Mutating a minibinder against a four-helix-bundle protein

The target is a PA2169 family four-helix-bundle protein from Cyclobacteriaceae.

Target sequence: MTHLEELTSTLNDLVLINNDRIEGYQNAIDSLEVQDADLKMLFAKMISNSRDHVSVLGDLILKAGGEIEEGTTASGKIFRSWMSIKSLFSGSDRTSILESCEGGEDAALKAYDMALSSDVEMNVGVRQALMDQRVSLSGDHNQVKKMRDLNKTLA

Starting binder sequence: ETFEDILLEDDDDDDGLSYDEFKRKMKRKFKKAAPRLAKEIKENGANSPKMVAAINFFSTFYSALLAN

All structures and binding effects described here are computed, not measured.

The first candidate carries F22Y, in helix 2 of the binder. The starting design, which serves as the reference, has no reliable pose on the target, so Phe22 has no assignable contacts. In the F22Y variant, predicted recognition of the target is poorer. Its pose is also uncertain, so the effect of the added hydroxyl cannot be traced. Phe22 stays.

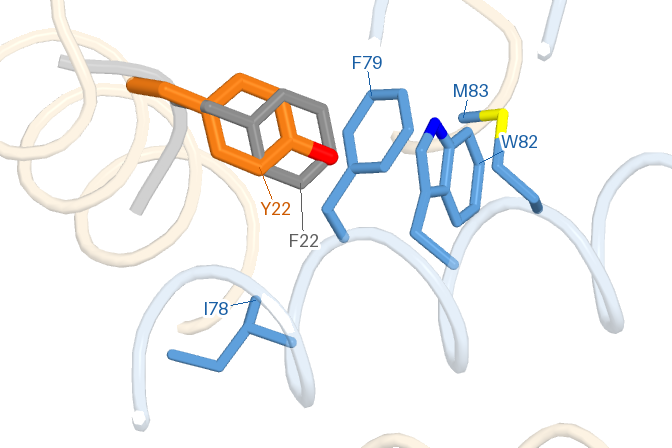
F22Y beside target Ile78, Phe79, Trp82 and Met83, with the old side chain gray, the new one orange and target residues blue. The close-ups each come from a single predicted structure, whose polar contacts are dashed; the text counts only contacts that most of the models share.

Y19F removes a hydroxyl from the same helix, where the partners of Tyr19 are likewise undefined. Per the model, binding falls relative to the reference. The hydroxyl may have a useful polar role, but without a dependable pose this is conjecture. Tyr19 stays.

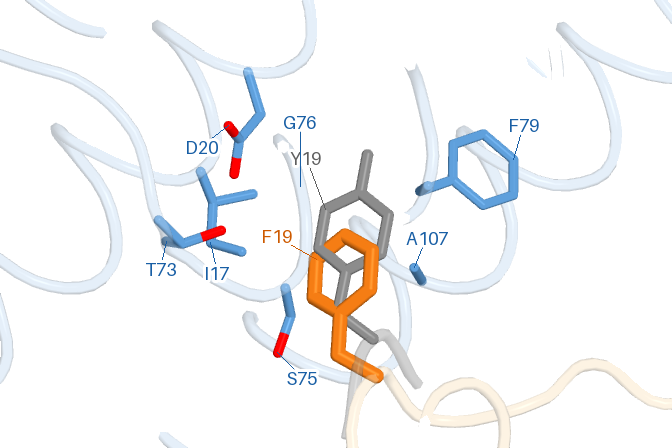
Y19F with nearby target residues, including Ile17, Asp20, Ser75 and Phe79.

T60E puts a negative charge in helix 3, replacing a threonine whose contacts are unknown. Modelled with the target, this variant appears to be a stronger binder. Glu60 has no consistent partner in this complex, so no direct interaction explains the gain. The candidate becomes the reference.

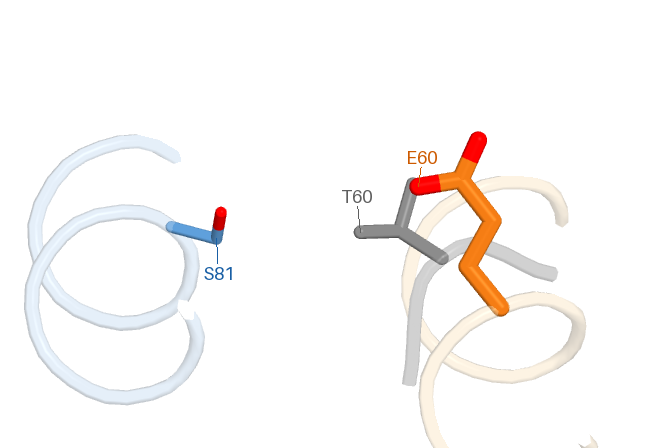
T60E near target Ser81.

E4H alters helix 1, where Glu4 rests against target Phe89. The calculation suggests essentially unchanged binding. His4 lies against the same ring, while binder Asp20 gains a hydrogen bond to target Ser75 and binder Phe22 meets target Met83. The acid at position 4 seems dispensable, but with no advantage the mutation is not adopted.

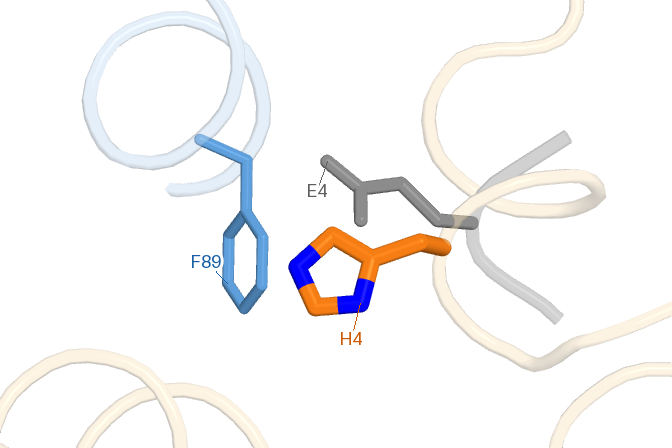
E4H beside target Phe89.

K23N shortens a helix 2 lysine that only grazes target Ser75. Against the reference, the candidate is predicted to bind better. Asn23 hydrogen-bonds to the backbone of Ser75 and packs against target Ile78, which binder Phe22 ceases to touch. A short amide probably suits this backbone site better than a long, flexible, charged chain. K23N is carried forward.

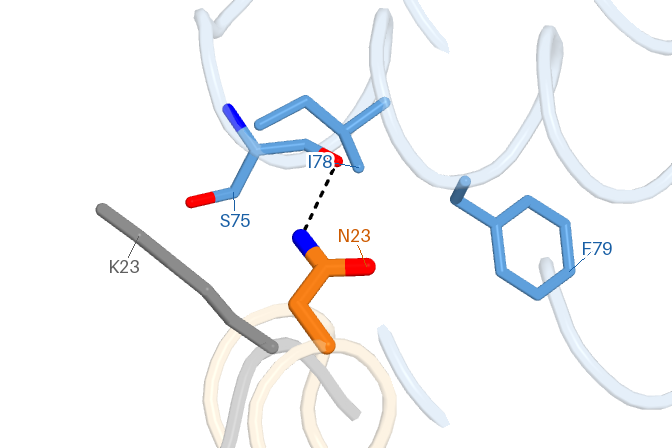
K23N with target Ser75, Ile78 and Phe79.

R24E/N47S/S63P changes one helix 2 residue and two loop residues, none in regular contact with the target. In this variant, predicted recognition is better. The new side chains also stay clear, but binder Leu8 reaches target Lys86, Phe58 reaches target Trp82, and Asn23 bonds to the backbone of target Phe79. Binder Ser18 loses touch with target Lys110. The benefit is probably indirect and cannot be assigned to one mutation. All three enter the reference.

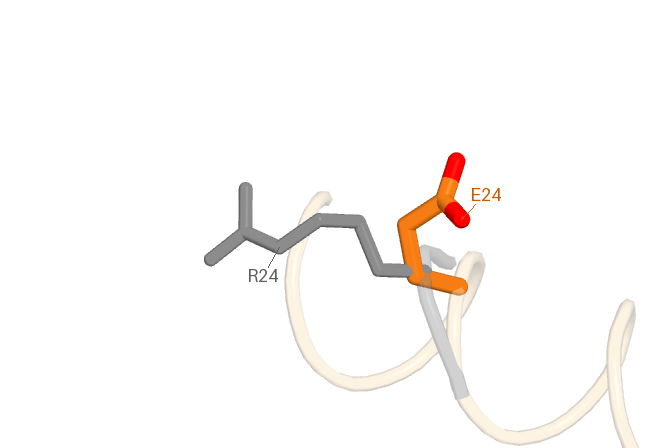
R24E, with no target residue close enough to draw.

R36K exchanges one positive residue for another in helix 2, where Arg36 has no lasting target contact. Per the model, binding moves neither up nor down. Lys36 has no partner either, although binder Ser18 returns to target Lys110. A conservative exchange outside the interface plausibly matters little, and Arg36 is retained.

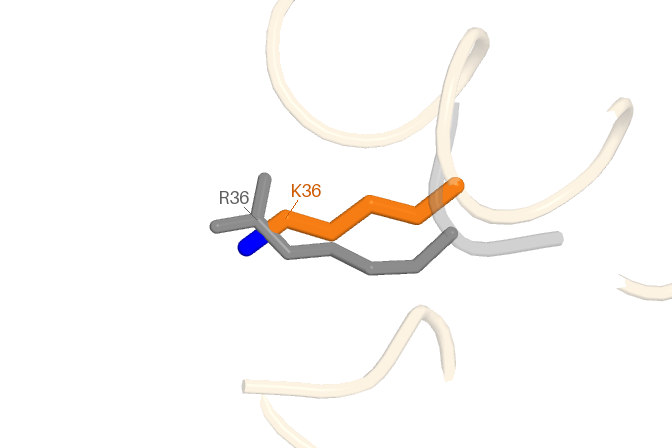
R36K, with no target residue within drawing range.

A38K lengthens and charges another helix 2 side chain that makes no steady contact. The modelled variant appears to be a much stronger binder. Lys38 does not engage the target itself. Binder Phe61 gains packing against target Ser81, while the three contacts that arrived with R24E/N47S/S63P disappear. These shifts do not explain so large a gain; an effect on the binder's own fold is possible. This candidate is the new reference.

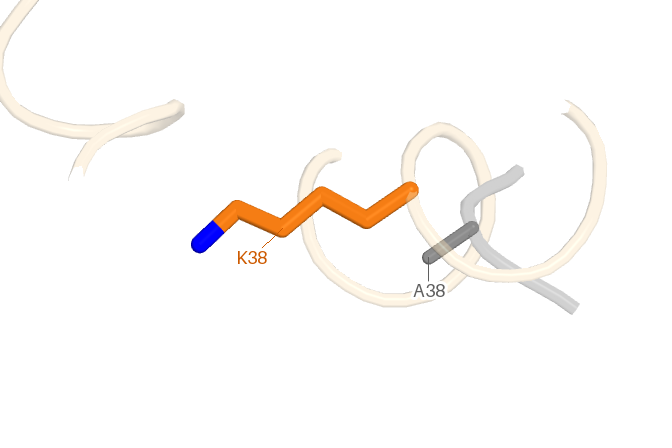
A38K, with no target residue near enough to show.

M51L replaces a helix 3 methionine that packs against target Phe89. The calculation suggests far poorer binding. Leu51 is hydrophobic too, but fails to hold the contact. The longer, unbranched methionine probably reaches the ring in a way that leucine cannot. Met51 stays.

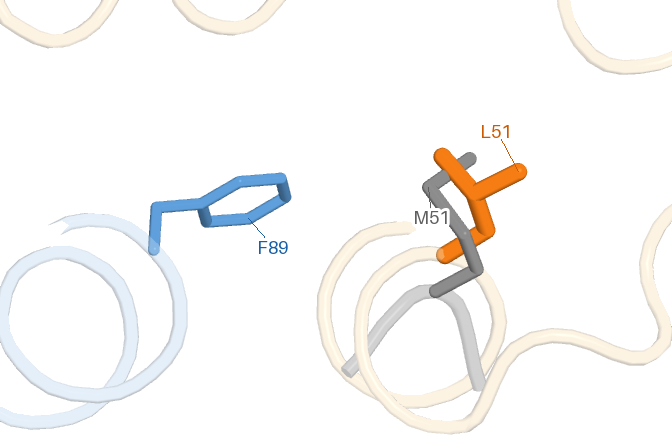
M51L near target Phe89.

L17A trims a loop residue whose backbone hydrogen-bonds to that of target Ala107. Compared with the reference, predicted binding is worse. The bond survives, as it needs no side chain, so the contacts do not account for the decline. Leucine may help support the loop, and it is kept.

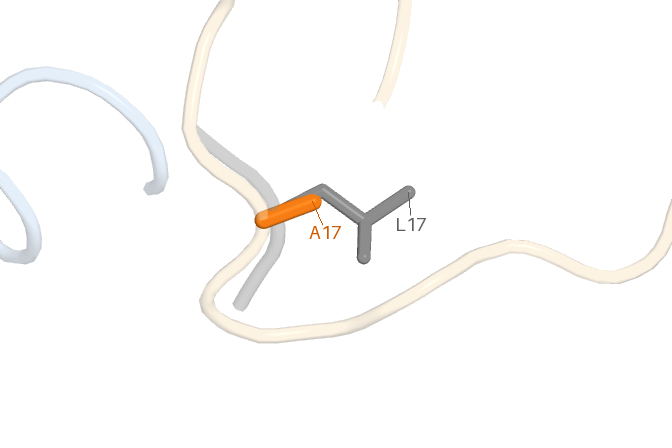
L17A, with no target residue close enough to draw.

F22W enlarges a ring that now lies against target Phe79, Trp82 and Met83. In the F22W variant, predicted recognition is poorer. Trp22 keeps these partners and adds target Ile78, and binder Lys50 and Phe57 also gain contacts. However, the hydrogen bonds from binder Leu17 to target Ala107 and from Asn23 to target Ser75 are lost, as is Leu8 packing on target Phe89. Since tyrosine also fared worse, the site may fit nothing larger than phenylalanine. Phe22 remains.

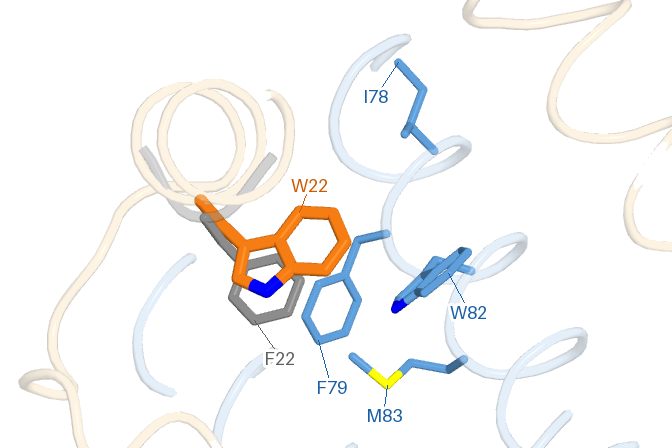
F22W among target Ile78, Phe79, Trp82 and Met83.

A54N introduces an amide in helix 3, where Ala54 sits against target Phe89. Per the model, binding drops sharply. Asn54 only brushes target Ile85 and Phe89. Despite some new contacts elsewhere, binder Met51 leaves Phe89, Leu7 leaves target Trp82, and Asp20 loses its bond to target Ser75. A larger, polar group probably disrupts this close hydrophobic packing. Ala54 is retained.

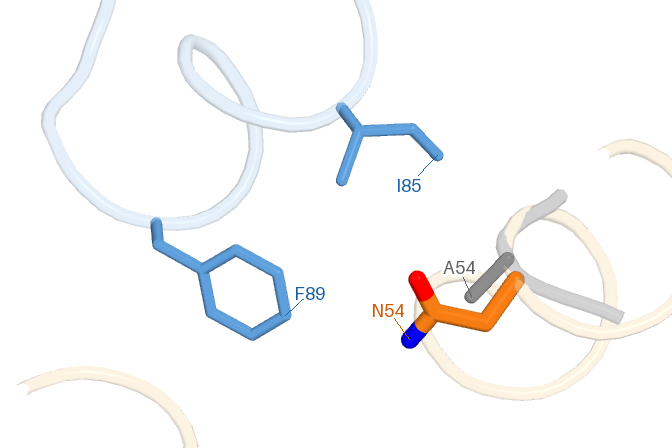
A54N beside target Ile85 and Phe89.

S18Y places an aromatic ring in the loop, where Ser18 touches target Lys110. The modelled variant appears to be a much weaker binder. Tyr18 contacts both Lys110 and target Met114, and binder Asn23 gains a hydrogen bond to target Ser75. Farther away, binder Glu60 loses a salt bridge that it makes with target Lys77 in the reference, and Tyr62 leaves target Ile78. The added bulk may shift the whole binder. Ser18 stays.

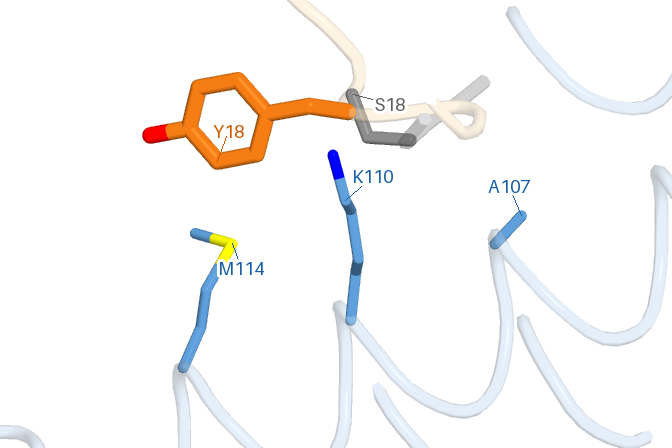
S18Y with target Ala107, Lys110 and Met114.

E4I/F30Y/M51V touches all three binder helices. Glu4 and Met51 pack against target Phe89, and Phe30 against target Trp82. The calculation suggests far poorer binding. Ile4 keeps its contact, but Tyr30 and Val51 lose theirs. Binder Phe3 and Leu7 also leave Phe89 and Leu8 leaves target Ser90, with gains at Gly16 and Phe57 apparently too small to compensate. Valine's short reach would agree with the M51L result, although the three effects cannot be separated. None is adopted.

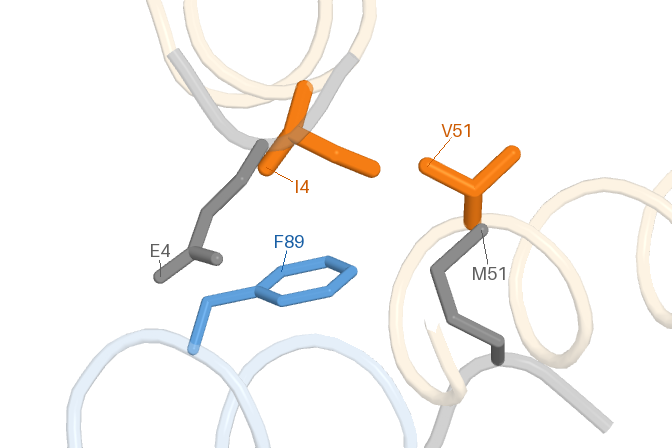
E4I and M51V near target Phe89.

L8F enlarges a helix 1 residue that lies against target Phe89 and Ser90. Against the reference, predicted binding is far worse. Phe8 touches target Ile85, Lys86 and Phe89, but binder Leu7 loses Phe89, Phe30 loses target Trp82, and Asp20 loses its bond to target Ser75. The ring probably crowds its neighbors out of position. Leu8 is kept.

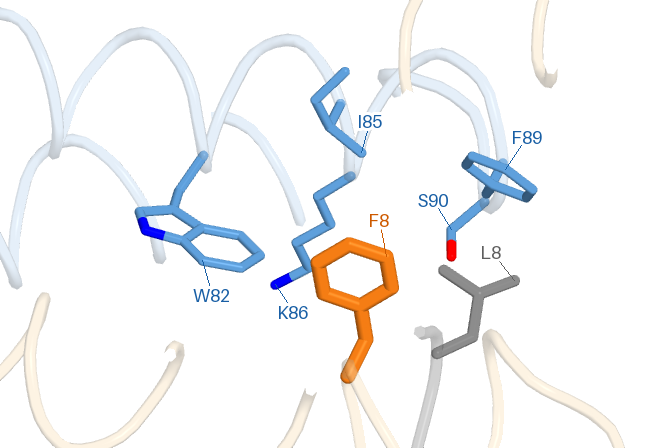
L8F with target Trp82, Ile85, Lys86, Phe89 and Ser90.

S18R puts a long, positive side chain in place of the serine next to target Lys110. In this variant, predicted recognition is much poorer. Arg18 reaches Lys110 and target Met114, as tyrosine did. Binder Glu21 loses its salt bridge to Lys110, and the hydrogen bonds from Leu17 to target Ala107 and Asp20 to target Ser75 break. Charge repulsion may contribute, but bulk is the likelier shared cause, since neutral tyrosine also fares badly. Ser18 remains.

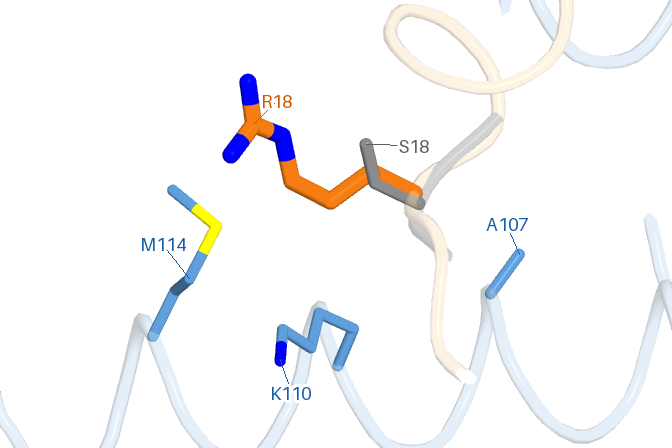
S18R with target Ala107, Lys110 and Met114.

The best design overall is therefore the A38K candidate, which carries K23N/R24E/A38K/N47S/T60E/S63P. It is predicted to bind far better than the start, and its interface is modelled with confidence.

Final binder sequence: ETFEDILLEDDDDDDGLSYDEFNEKMKRKFKKAAPRLKKEIKENGASSPKMVAAINFFSEFYPALLAN

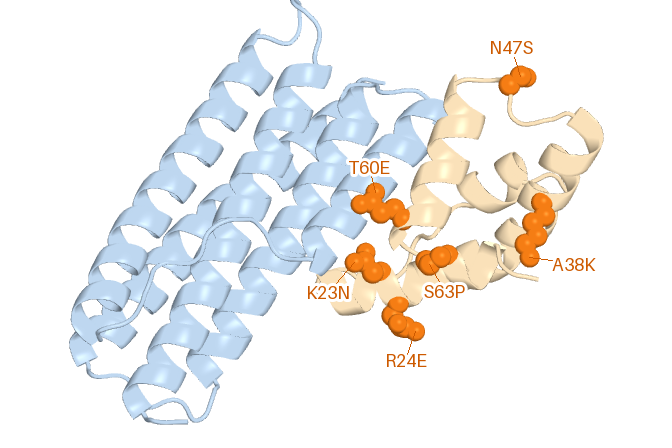
The final complex, with the target pale blue, the binder pale orange and side chains that differ from the start as orange spheres.

The predictions favor a closely fitted, largely hydrophobic surface over target Trp82 and Phe89. Binder Phe3, Glu4, Leu7, Leu8, Lys50, Met51 and Ala54 surround Phe89, while Leu7, Phe22, Met26, Phe30 and Phe57 cover Trp82. Preferred are leucine at 8, phenylalanine at 22, flexible methionine at 51 and small, nonpolar alanine at 54; position 4 tolerates histidine. Binder Tyr19, better left with its hydroxyl, lies across target Ile17, Asp20, Ser75, Gly76, Phe79 and Ala107, and Phe61 and Tyr62 cover target Ile78.

Polar contacts complete the modelled interface. Binder Asp20 and the short amide of Asn23 bond to target Ser75, and the acids Glu21 and Glu60 pair with target Lys110 and Lys77. The backbones of binder Gly16 and Leu17 bond to target Asp106 and Ala107, with leucine favored at 17 and a small residue at 18. Away from the interface, Lys38 and the Glu24/Ser47/Pro63 combination are favored for reasons that remain unclear. The predictions argue against extra bulk at 8, 18 and 22, a shorter branched chain at 51 and an amide at 54. At 8, 18 and 22, larger side chains touch more of the target but cost contacts elsewhere.